Designing a minibinder against a PglD N-terminal domain

The binder covers a mostly helical surface on a PglD N-terminal domain-containing protein from Listeriaceae. Leucine, alanine and threonine side chains form a largely nonpolar patch there, bordered by lysines and an arginine, with polar loops beyond.

Target sequence: MESLIIIGDGGHSKMVQNIVRESGTYRLTEVWDDKYPEPVARDGILYTSLDEKLQSLTQMDSDVAFFVAIGDNEIRKKIARTLALAGKKFAVIVHPTAFVEATVEIGEGSLVMAGSIVQANTVLGKHVIVNSGATVEHDISVGNFVHFAPGSVVTGGCTVADNVLIGAGSVVVPNISIGANVVVGAGSTLTRNLEEHSRKKTE

Starting binder, 70 residues: SEQDLREFRQLLENLREEVREEPSEPFEEIIDDFRFLMGTVAKSQEQYRRYEALNAPLAEELREERRRNQ

The binder's first helix, through N14, L15 and E18, lies over target A84 and L85. Its second helix sets F34, F36 and L37 against the nonpolar patch, while binder E25, E29 and D33 face the basic cluster of target K77, K78 and R81. The loop between these helices reaches target N144 and D162.

Every structure and every statement about binding here comes from computation, with no experimental measurement behind it. Each variant is compared with the parent sequence, meaning the best design up to that point.

1. E25D is predicted to impair binding. In the parent sequence, binder E25 extends from the loop to lie against target K77 and form salt bridges with K77 and R81. Aspartate keeps the charge but is one methylene shorter, so it may struggle to reach these partners. The variant has no reliably modelled position on the target, which leaves that explanation an inference. E25 stays.

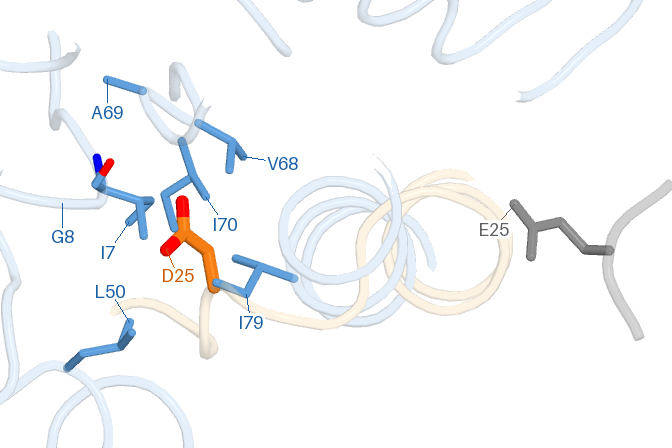
E25D overlaid on the parent pose, with the old side chain in gray, the new one in orange, and target residues including V68, A69 and I70 in blue. These views use one predicted model apiece and draw its polar contacts as dashes; the discussion ignores those that don't recur across predictions.

2. E25W is expected to hurt binding. Tryptophan offers a broad surface for packing but cannot replace the salt bridges to target K77 and R81, and again no dependable complex emerges. Together with the aspartate result, this suggests that the position needs both negative charge and reach. The glutamate is retained.

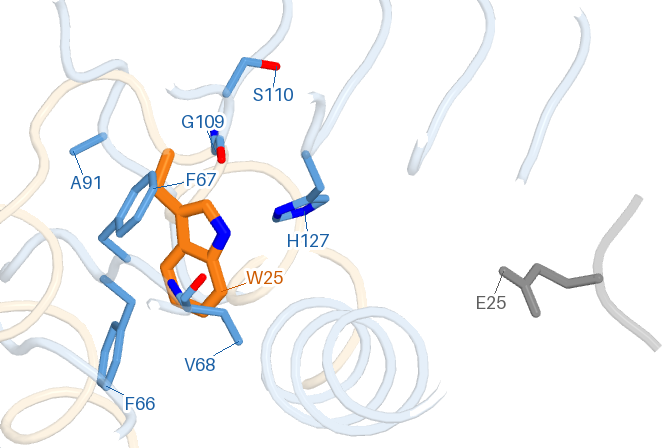
E25W overlaid on the parent pose, with target F66, F67 and V68 among the residues drawn.

3. With D33Y, binding is predicted to suffer. Binder D33, on the second helix, pairs with target K78 and R81. A tyrosine ring can lie against basic side chains, but it gives up the charge complementarity that probably secures this helix. The variant's placement is too uncertain to assign new contacts, and D33 is kept.

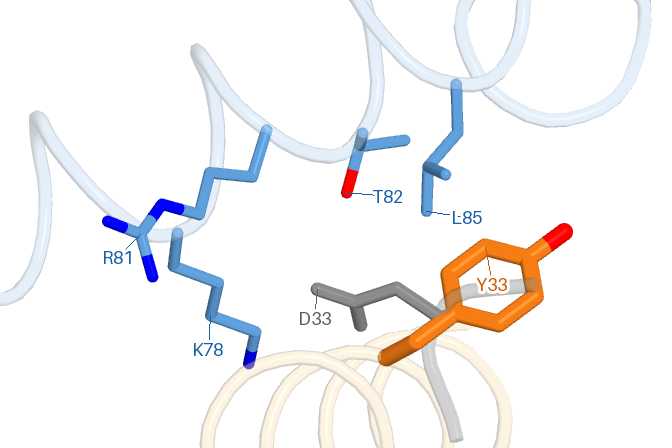
D33Y with target K78, R81, T82 and L85.

4. N14E is predicted to impair binding and leaves the binding geometry unresolved. Binder N14, on the first helix, rests on target L85 and hydrogen-bonds to its backbone. An asparagine amide can donate a hydrogen bond to a backbone carbonyl, as often happens near the end of a helix. A charged glutamate cannot, which may explain the loss. The replacement is dropped.

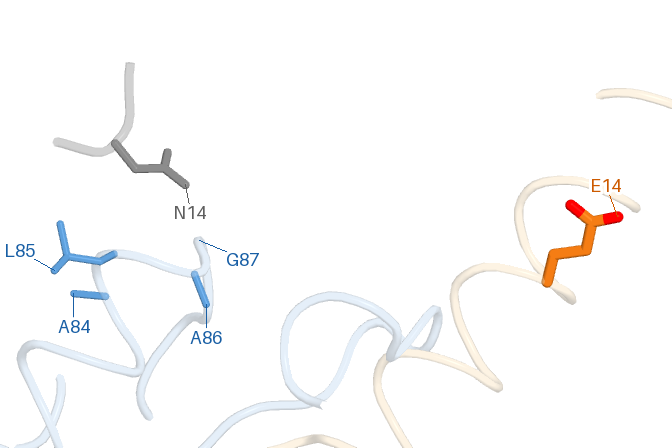
N14E overlaid on the parent pose beside target A84, L85, A86 and G87.

5. K43Q is also expected to hurt. Binder K43 sits in a loop after the second helix and has no persistent contact with the target, yet the glutamine variant cannot be placed with confidence. The contacts do not explain this result. The parent sequence keeps its lysine.

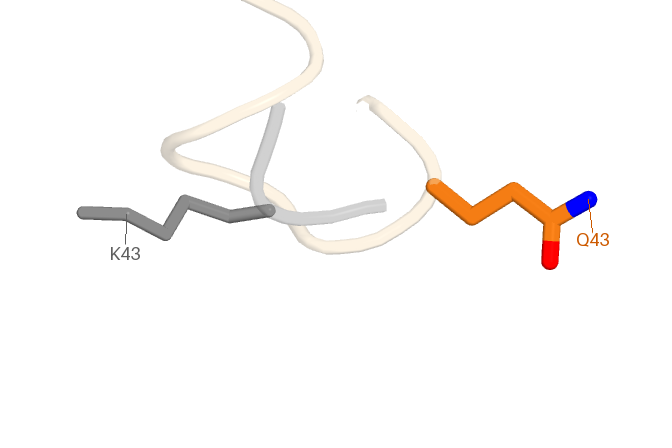
K43Q overlaid on the parent pose, with no target residue near enough to be drawn.

6. N14Y is predicted to impair binding, and no trustworthy arrangement is found for the complex. Tyrosine can donate a hydrogen bond, but its hydroxyl sits at the far end of a bulky ring, probably beyond the spot where asparagine meets the backbone of target L85. Both replacements at this position are consistent with a need for a short, well-placed donor, and N14 remains.

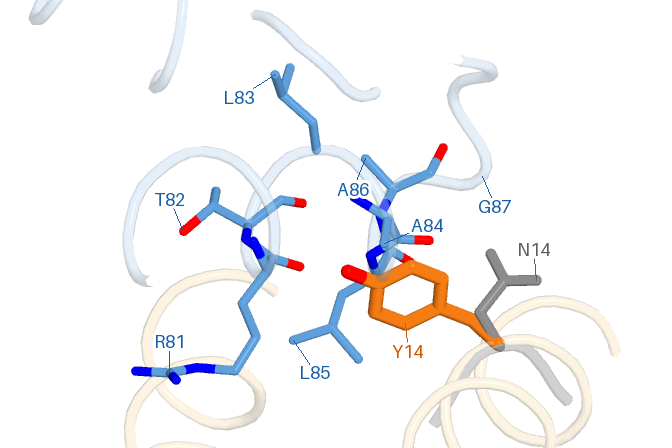
N14Y overlaid on the parent pose near target A84, L85, A86 and G87.

7. For L37Q, the prediction is impaired binding. Binder L37, on the second helix, packs against target L85 and A86. Glutamine would bring a polar amide into this nonpolar contact, where it probably sheds water without finding hydrogen-bond partners in return. Its actual contacts cannot be modelled reliably. The starting design is still the parent sequence.

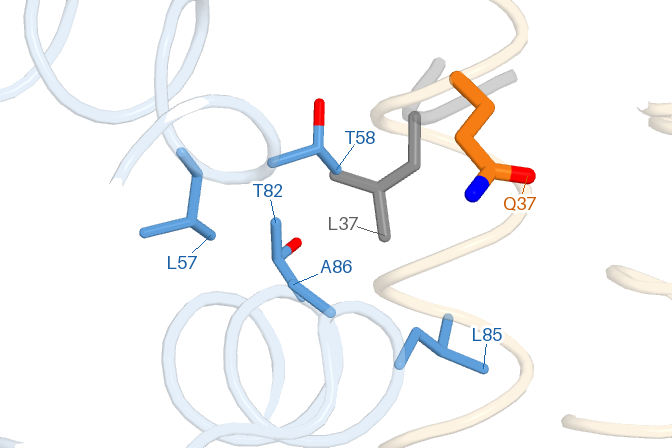
L37Q overlaid on the parent pose among target L57, T58, T82, L85 and A86.

8. E22N is predicted to improve binding by a large margin. Binder E22, in the connecting loop, hydrogen-bonds to target N144 but also holds its negative charge close to target D162. Asparagine keeps the bond to N144 and removes that pairing of like charges. Farther off, binder L11 now packs against target T58. Relief of repulsion plausibly contributes, although the side chain also becomes shorter, and this variant cannot separate the two effects. E22N is carried forward in the new parent sequence.

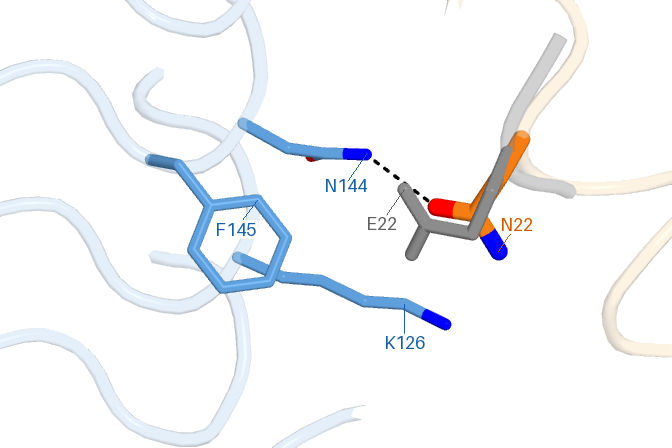
E22N with target K126, N144 and F145.

9. E18Y leaves predicted binding about the same. In the current parent sequence, binder E18 on the first helix lies against target R81 and L85, whereas the tyrosine lies against A84 and L85. Elsewhere, binder N22 gains a hydrogen bond to target K126, binder E25 gains one to target N144, and binder E29 pairs with target K77. Meanwhile the salt bridge from binder E21 to target K126 disappears, as does the packing of binder I30 on target R81 and binder T40 on target Q55. Gains and losses appear to cancel, and the parent sequence is unchanged.

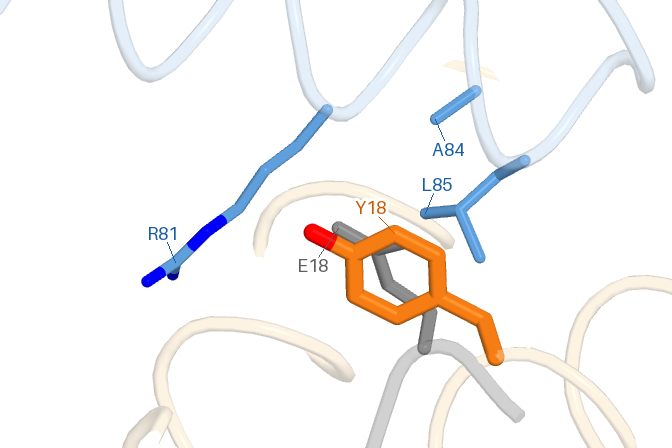
E18Y with target R81, A84 and L85.

10. E18D is expected to hurt binding severely. Aspartate touches the same target residues as glutamate, R81 and L85, so the contacts alone do not account for the drop. One possibility is that the shorter side chain offers less hydrocarbon surface and draws its charge closer to the leucine. Aspartate is also less favorable within a helix. The replacement is discarded.

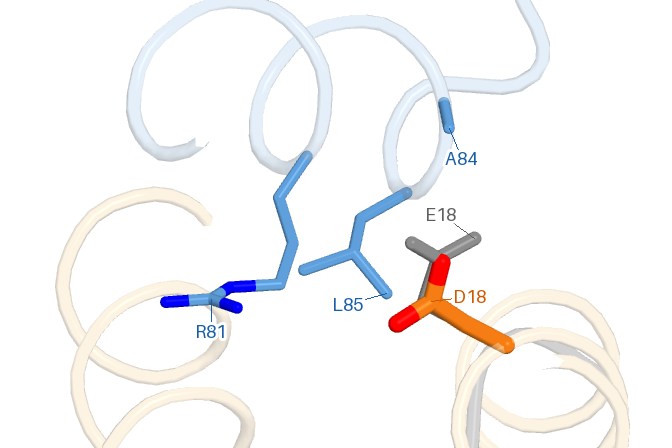
E18D with target R81, A84 and L85.

11. N22Q is predicted to impair binding sharply, even though the hydrogen bond to target N144 survives. Glutamine is neutral like asparagine but as long as the original glutamate. A neutral amide is therefore not enough, and the shorter side chain probably fits better between the binder loop and the target, a difference the contacts do not reveal. N22 stays.

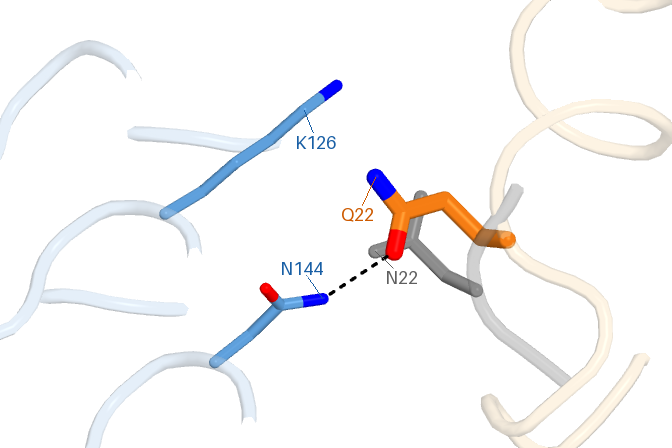
N22Q with target K126 and N144.

12. T40H is expected to help binding. Binder T40, toward the end of the second helix, touches only target Q55. Histidine keeps that contact, adds packing against target L54 and hydrogen-bonds to target D51. Its ring appears to suit this edge of the site, where a nonpolar side chain lies next to an acidic one. In addition, binder E29 pairs with target K77 and binder F36 reaches target K78, while the salt bridge between binder E21 and target K126 is lost. The parent sequence becomes E22N/T40H.

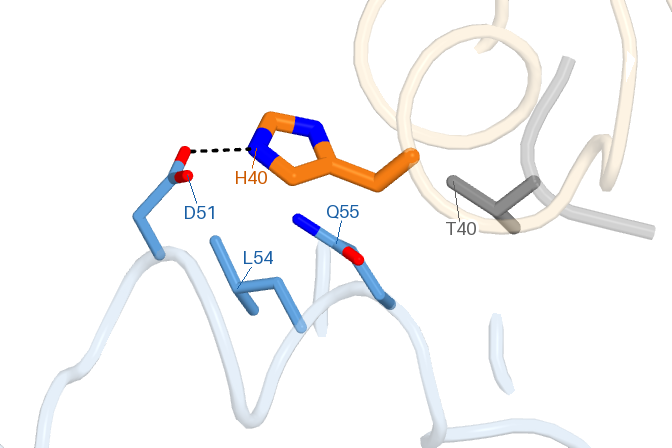
T40H with target D51, L54 and Q55.

13. L37Y brings a large predicted loss of binding. Binder L37 now sits against target T82, L85 and A86. Tyrosine keeps T82 and A86 but trades L85 for T58. Binder F36 also loses its packing on target L54, and binder E29 its salt bridge to target R81. Some changes look favorable: binder E21 pairs with target K126 again, and binder E25 packs on target K77 and is no longer close to target D162. These do not compensate, perhaps because the larger ring unseats the helix. With glutamine also disfavored, the site seems to need a nonpolar side chain of moderate size, and L37 is kept.

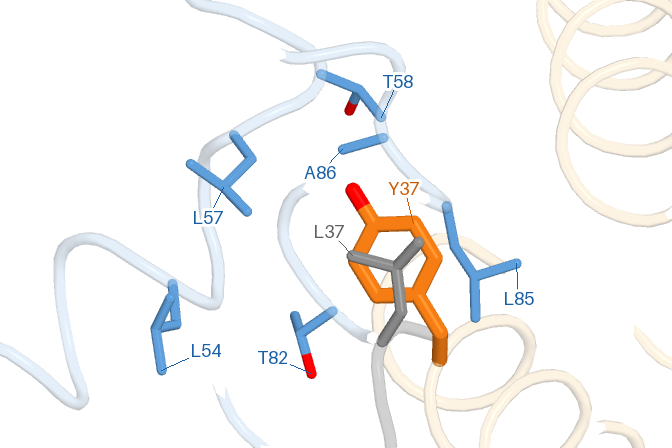
L37Y among target L54, T58, T82, L85 and A86.

14. E18I makes no appreciable difference to predicted binding. Isoleucine packs against target A84 and L85, giving up glutamate's contact with R81, and binder E25 loses its salt bridge to target K77. Any benefit from a nonpolar side chain here seems to be offset by those losses. The parent sequence remains E22N/T40H.

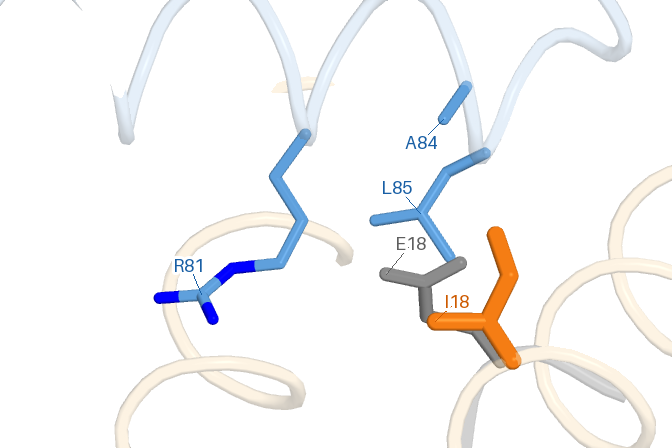
E18I with target R81, A84 and L85.

15. E18Y, this time made alongside H40, is predicted to improve binding. The tyrosine keeps glutamate's contacts with target R81 and L85 and adds A84. Binder N22 gains a hydrogen bond to target K126 and binder E25 gains one to target N144, although E25 loses its salt bridge to target K77. In variant 9 and with isoleucine, reaching A84 came at the expense of R81, so spanning both may be the advantage here. The two tyrosine variants differ only at position 40, which suggests that a replacement's value can depend on a distant part of the interface. E18Y is carried forward.

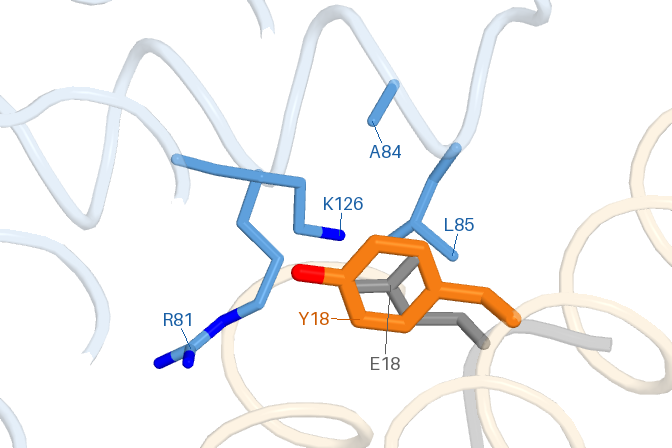
E18Y with target R81, A84, L85 and K126.

The best design overall is E18Y/E22N/T40H. It is predicted to bind far better than the starting design, and its interface is modelled with confidence.

Final sequence: SEQDLREFRQLLENLREYVRENPSEPFEEIIDDFRFLMGHVAKSQEQYRRYEALNAPLAEELREERRRNQ

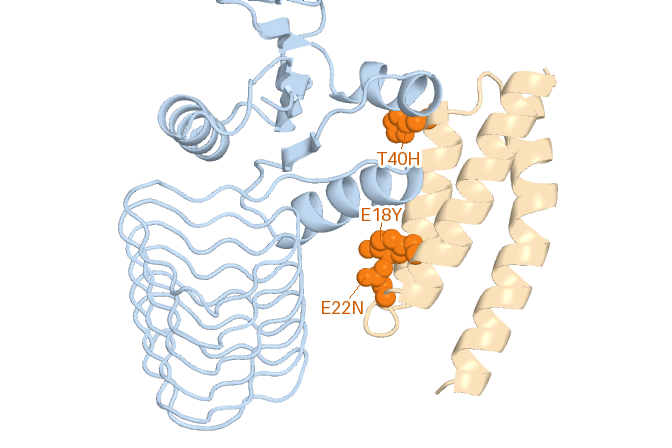
The whole final complex, with the target in pale blue, the binder in pale orange, and side chains that differ from the start as orange spheres.

The predictions favor a binder that covers the target's nonpolar patch with closely fitting side chains. Binder L15, F34 and L37 gather around target L85, with L11 and F36 extending the coverage toward target T58 and L54, although of these only position 37 is tested. Leucine is preferred there over polar glutamine or bulky tyrosine. Nearby, the models favor a short hydrogen-bond donor at binder position 14 for the backbone of target L85. They also favor tyrosine at position 18, spanning target R81, A84 and L85, when H40 is present.

Around that patch, the predictions favor acidic residues at binder positions 25 and 33 facing the target's basic cluster, with glutamate's length at 25 and untested E29 adding salt bridges. They prefer a short, neutral asparagine at position 22, near target K126, N144 and D162, and a histidine at position 40 that reaches target D51. The changes to avoid are shortening the acids at 18 or 25, placing glutamate or glutamine at 22, and trading the salt bridges at 25 or 33 for aromatic bulk. A position without target contacts is not necessarily free to change, as the predicted cost of K43Q shows.